Fitting a nanobody to a greasy site on a Leeia NTF2 family protein

This site posed the problem of covering a patch of leucines, valines and other oily side chains while satisfying the polar groups around it. The target was a nuclear transport factor 2 family protein from Leeia, possibly one domain of it, and the binder was a nanobody.

Target sequence: MLDTAASPQDIEDAFYHALEHRDLSALTALWADDERAYCILPLGQRLNGLQEIMTGWELLFGQSPDLHIHLHQRTMVQDGQLAVHSVVQLVQVMSQGEQRHWITATNVFLHTERGWRLLAHHASPSVAEPDSSLVLH

Starting nanobody: QVQLQESGGGLVQAGGSLRLSCAVSGISISIAGAYWYRQAPGKQRELVAIIEFSGSTEYADSAKGRFTISRDNTKNTVYLQMDNLKPEDTAVYYCNAAFWIEQYWGQGTQVTVSS

Structure prediction before any mutation:
């Protein structure tokens, strides 16, 4: 649910839910309609502007099997109209005999007339894959 | 199963041209970033050219103006056109494809440029 009272964390949780469900319509609604928006995929592929972002995710959804995403180590900084979150993503890809990827991400949010919206998503692979017993909340 | 197979390497005289091909199976290159790397004996592997998922291209300084990366989505193939070759271009050339959180490497193809 996207109301004007939704926090940056609410938008972030909706973003990962949309990814897991390959919900392009929901994903589109979460991004700021701002030409400065960008998305950097884990291996460095860059998508600039909402059109490239949505085209890129649509293509990825068409090839991506079922995903399950767990967020860890969320940190949050907010100043004025900007919020910046850091998360560690455990991404499980089930159609390949369960593949697990540890992906760090920085998510940037802009407070717009419609409330908080995603301005940037920057992901990269983790240098180390933490043991699941070492997950920090 | 994703596989990348390079071809088109060989021996060429300085000033000549070669076209490397990287045939990709198991994924569509239309949704991948593709890269050419090279490694000369005793040196670290270095990036030569990028074609991004969007179609945008970038080149190492040593390749600018001489090399052109391209792709053919109908053949699922990435190319490196190499012109005005120099002895210092002698290396094994590797194709790499990046698809979201996975990347894949070819076996490499030898390019030898004689003076």
């Amino acid at each position: 649910m996207l109301d004007t009272a939704a926090s940056p964390q609410d938008i972030e949780d909706a973003f990962y839910h949309a990814l897991e469900h390959r919900d392009l319509s929901a994903l589109t609604a979460l991004w700021a309609d701002d030409e400065r928006a960008y998305c950097i995929l884990p291996l460095g592929q860059r998508l600039n502007g909402l059109q490239e972002i949505m085209t890129g995710w649509e293509l990825l959804f068409g090839q991506s099997p079922d995903l399950h995403i767990h967020l860890h180590q969320r940190t949050m900084v907010q100043d004025g109209q900007l919020a910046v979150h850091s998360v560690v993503q455990l991404v499980q890809v089930m159609s390949q005999g369960e593949q697990r990827h540890w992906i760090t991400a920085t998510n940037v949010f802009l407070h717009t007339e419609r409330g908080w919206r995603l301005l940037a998503h920057h992901a990269s692979p983790s240098v180390a894959e933490p043991d699941s017993s070492l997950v920090l909340h | 199963q994703v596989q990348l197979q390079e071809s088109g390497g060989g021996l060429v005289q300085a000033g000549g041209s070669l076209r490397l091909s990287c045939a990709v199976s198991g994924i569509s290159i239309s949704i991948a970033g593709a890269y050419w790397y090279r490694q000369a004996p005793g040196k670290q592997r270095e990036l030569v050219a990028i074609i991004e998922f969007s179609g945008s291209t970038e080149y190492a300084d040593s390749a600018k103006g001489r090399f052109t990366i391209s792709r053919d989505n109908t053949k699922n193939t990435v190319y490196l056109q190499m012109d005005n070759l120099k002895p210092e271009d002698t290396a094994v050339y590797y194709c790499n494809a990046a698809f979201w959180i996975e990347q894949y490497w070819g076996q490499g193809t030898q390019v030898t440029v004689s003076s």

All structures and outcomes here were computed, so every statement about binding is a prediction from a modeled interface. Numbering runs sequentially along each chain, not by an antibody scheme.

At the start, the binder's I31 (CDR1) and F53 (CDR2) lay against a target helix around L59. In CDR3, W100 sat among the target's L41, P42, L60 and L67, and hydrogen bonded backbone to backbone with L43.

The first step, E102K in CDR3, was expected to hurt. The glutamate had hydrogen bonded to the target's H101, and with lysine the model could not place the binder reliably. Swapping an acceptor for a positively charged donor probably spoiled that pairing.

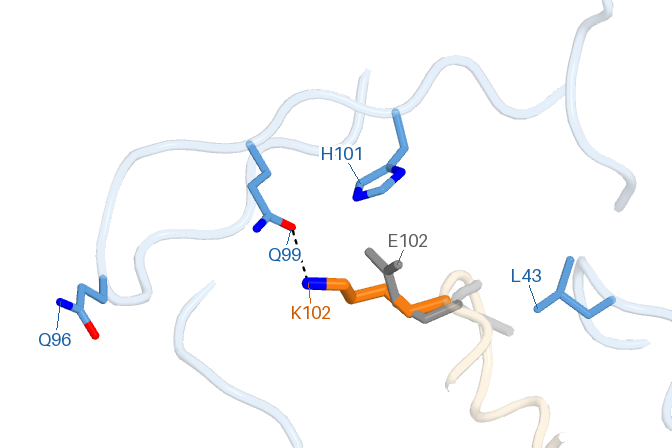
E102K near the target's L43, Q99 and H101, with the old side chain gray, the new one orange and target residues blue. In every panel, a dashed line is a polar contact in that particular model; the description keeps to bonds found in a majority of the models.

Next door, I101Y scored level with the running best and was not kept. Both side chains touched the target's P42, V91 and H101, while tyrosine traded I103 for L67 and V93. Apparently one set of greasy contacts was worth about as much as the other.

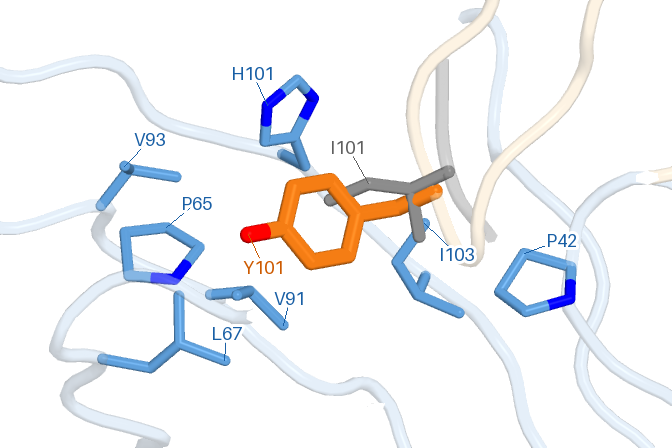
I101Y among the target's P42, L67, V91, V93, H101 and I103.

S28R in CDR1 left the predicted chance of binding about the same, so serine stayed. Each residue only grazed the target's Q63, and the longer side chain found no new partner.

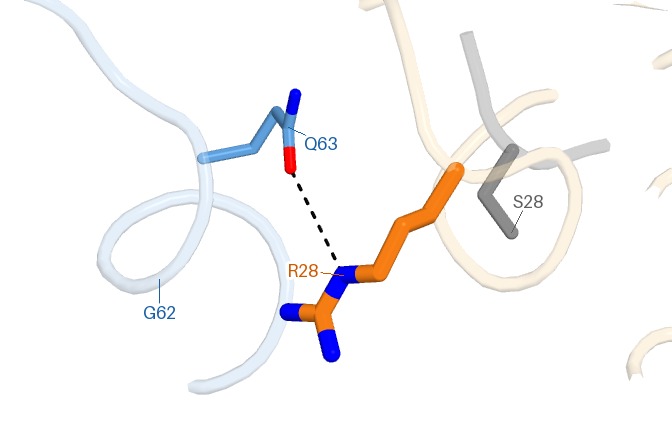
S28R beside the target's G62 and Q63.

S30R, in the same loop, scored above the running best and was carried forward. Serine had made no lasting contact, whereas arginine rested on the target's L59, presumably using its hydrocarbon stem. The binder's I31 also gained target L60, and its F53 gained Q45 and E52, suggesting a closer fit overall.

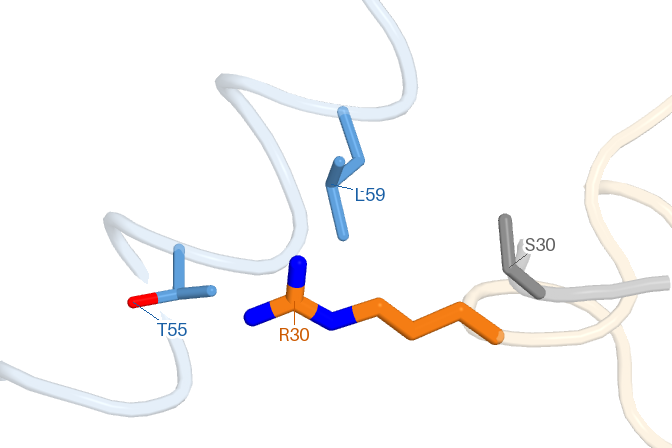
S30R with the target's T55 and L59.

With F53Q in CDR2, the design was less likely to bind, by the model, and the change was dropped. The ring had spanned the target's Q45, L47, E52, T55 and G56, but glutamine held only Q45. The binder's R30 also left L59, and a backbone hydrogen bond gained between its A98 and target Q45 did not compensate. A flexible polar side chain seemed a poor cover for this surface.

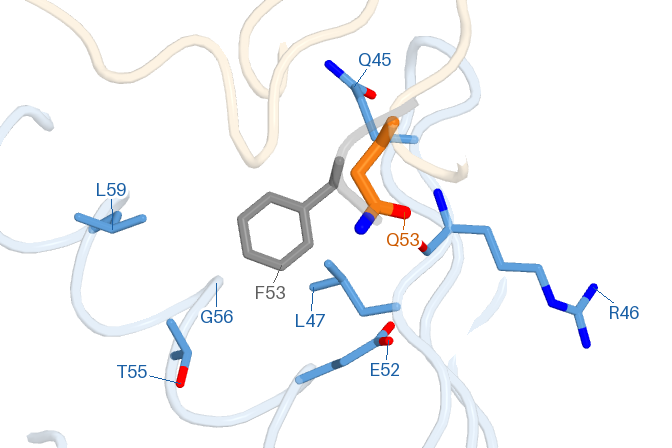
F53Q facing the target's Q45, L47, E52, T55 and G56.

Back in CDR1, S28P was expected to hurt and was discarded. In the running best, the backbone of S28 now hydrogen bonded to the target's Q63, which proline merely brushed. Although the binder's I101 gained target V91, I31 lost L60, and F53 lost T55 and G56. Proline's rigid ring and missing backbone NH may have disturbed the loop.

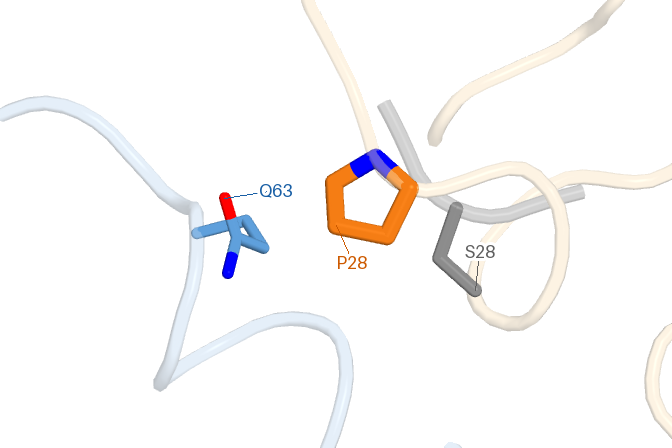
S28P next to the target's Q63.

The neighboring change I27L scored below the running best, so isoleucine remained. Either isomer only skimmed the target's Q63, though with leucine the binder's F53 lost target G56. The contacts explain little here, and an effect on loop shape is only a guess.

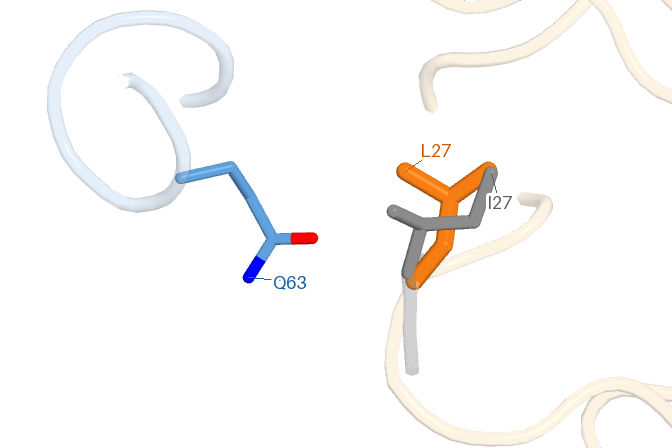
I27L near the target's Q63.

A98F in CDR3 made the design far less likely to bind, by the model, and was rejected. Alanine had nestled against the target's L43, while phenylalanine gave no trustworthy binding arrangement. There was probably no room for a ring so close to that target loop.

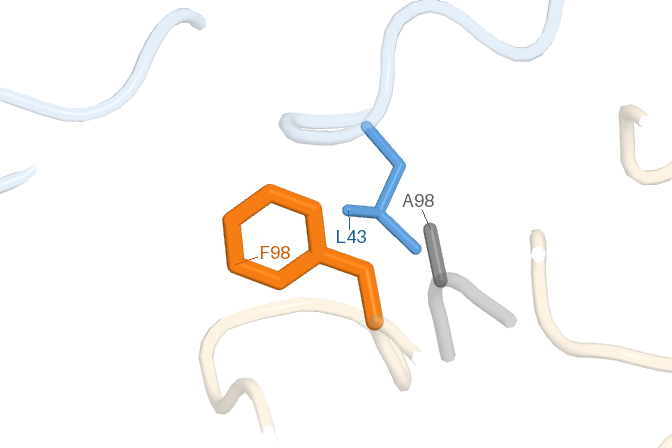
A98F alongside the target's L43.

Changing CDR1 by I31T was expected to hurt, and isoleucine was retained. It had pressed against the target's L59 and L60, whereas threonine barely reached those leucines or Q63. The binder's F53 also lost target T55. Threonine shares isoleucine's branching, so the likely trouble was its smaller size and a hydroxyl facing grease.

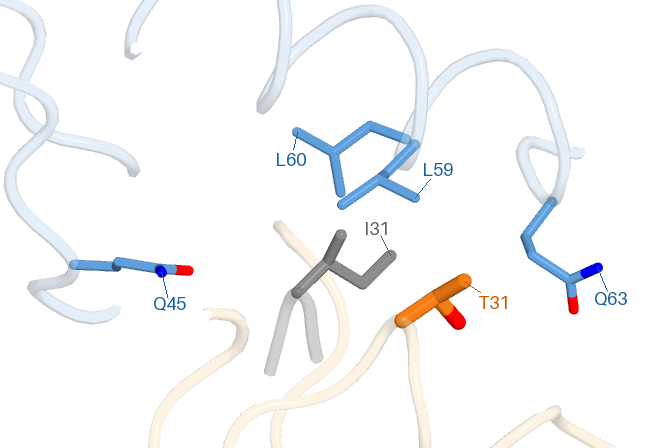
I31T with the target's Q45, L59, L60 and Q63.

R30T scored below the running best, leaving arginine in place. Contact with the target's L59 became marginal, the binder's I31 lost target L60, and F53 lost G56. Like the original serine, threonine was probably too short to lean on the helix.

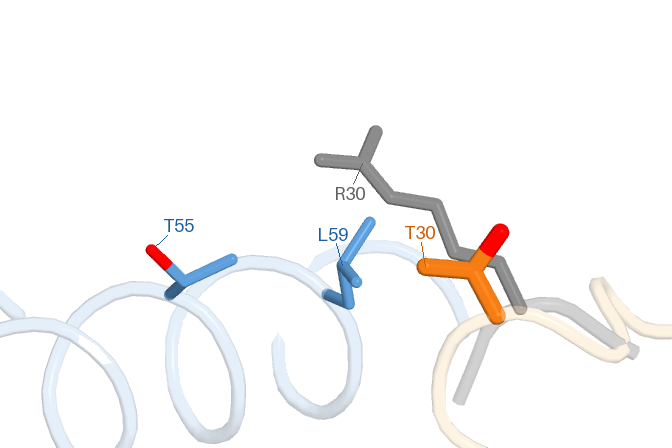
R30T beside the target's T55 and L59.

G26L, near the start of CDR1, was expected to help and joined the running best. Glycine and leucine both had only a glancing contact with the target's Q63, so the contacts do not explain the gain. Replacing glycine may have restrained the loop.

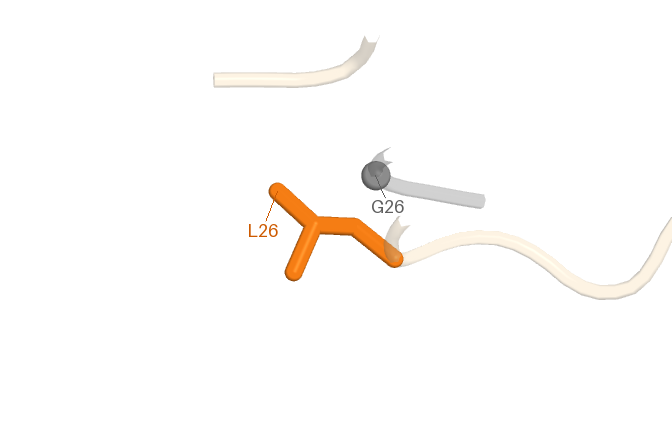
G26L, with no target residue close enough to be drawn.

After G33L in CDR1, the design was more likely to bind, by the model, and the leucine was kept. Glycine had hardly met the target's Q45, while leucine lay against G44 and Q45. The backbones of the binder's I31, A32 and F53 also gained hydrogen bonds to Q45. Filling this gap plausibly settled both loops around the glutamine.

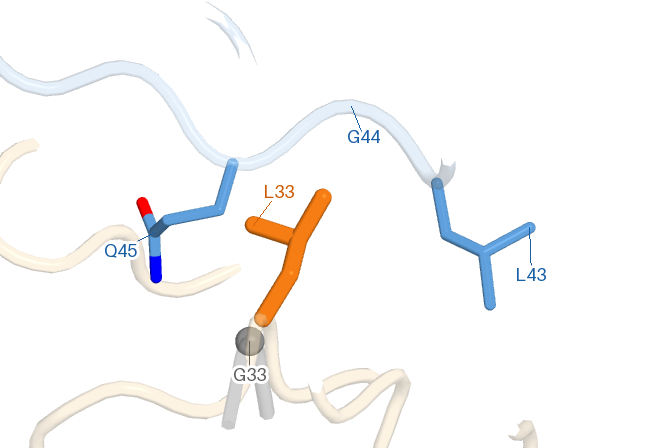
G33L against the target's L43, G44 and Q45.

The adjacent A32S scored about even with the running best and was not adopted. Both residues hydrogen bonded to the target's Q45 through their backbone, which presumably left the added hydroxyl with little to contribute.

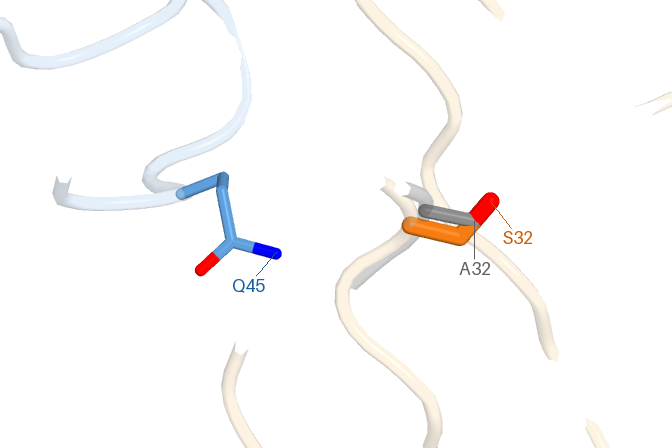
A32S near the target's Q45.

L33Y scored far below the running best, so leucine stayed. Tyrosine still touched the target's Q45 and added a hydrogen bond to the backbone of R46, but gave up G44. The binder's I31 lost target L41 and its backbone bond to Q45, and S28 lost its bond to Q63. The bulky ring probably displaced CDR1, costing more than the new bond repaid.

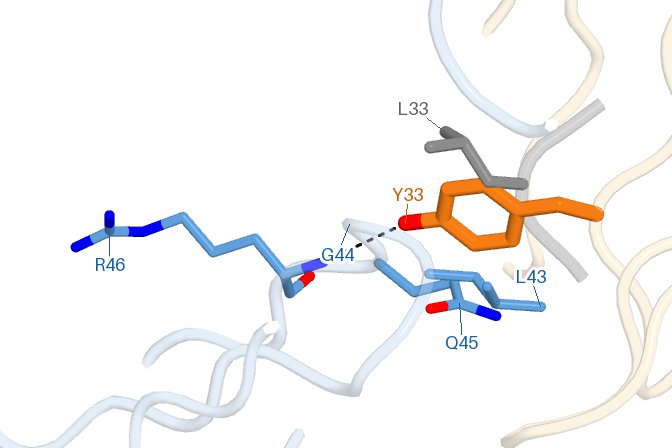
L33Y with the target's G44, Q45 and R46.

In CDR2, F53L was expected to hurt badly and was set aside. Leucine touched only the target's Q45, abandoning L47, E52, T55 and G56. Backbone bonds to Q45 from the binder's positions 31, 32 and 53 disappeared, although A98 gained one. Since glutamine had also fallen short, the position appeared to need a broad ring, with greasiness alone insufficient.

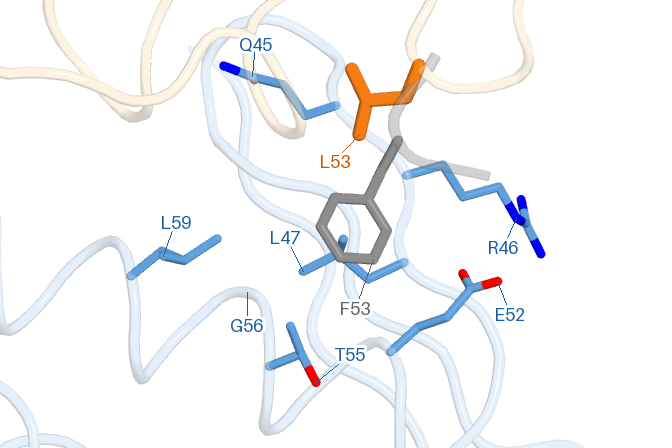
F53L facing the target's Q45, L47, E52, T55 and G56.

A34M in CDR1 was expected neither to help nor to hurt, and alanine remained. Neither side chain held a persistent contact with the target, so the extra bulk apparently did nothing for the interface.

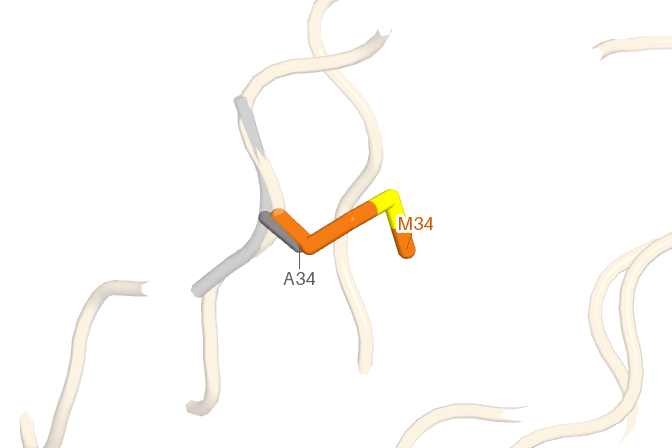
A34M, with no target residue near enough to be shown.

The best design overall carried G26L, S30R and G33L. It scored far above the start, and its predicted interface was a confident one.

Final nanobody: QVQLQESGGGLVQAGGSLRLSCAVSLISIRIALAYWYRQAPGKQRELVAIIEFSGSTEYADSAKGRFTISRDNTKNTVYLQMDNLKPEDTAVYYCNAAFWIEQYWGQGTQVTVSS

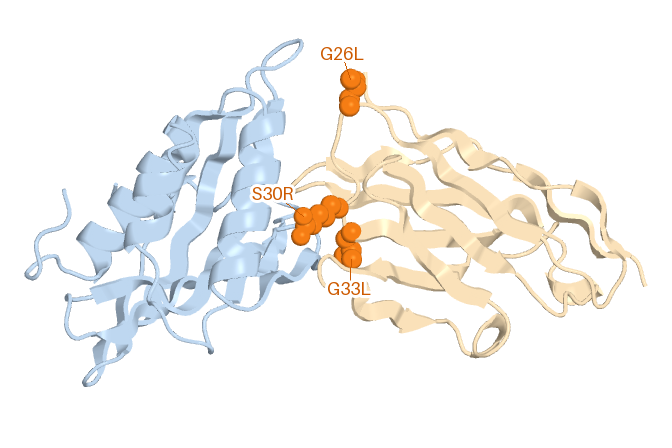
The final complex, with the target pale blue, the binder pale orange and side chains that differ from the start as orange spheres.

For this target, the predictions favor an oily side chain at binder position 31 against target L59 and L60, a long one such as arginine at 30 to reach L59, and a broad aromatic ring at 53 spanning Q45, L47 and the helix. They favor a medium aliphatic residue at 33 over target G44 and Q45, with the binder's backbone bonding to Q45. Leucine at 26 and isoleucine at 27 were preferred for unclear reasons.

In CDR3, they favor a small residue at 98 beside target L43, isoleucine or tyrosine at 101, and glutamate at 102 for target H101. The binder's F99 and W100 both touched target L60 in the final model, but neither was varied. By the model, the things to avoid are large rings at 33 or 98, short polar residues at 30 or 31, glutamine or leucine at 53, proline at 28 and lysine at 102.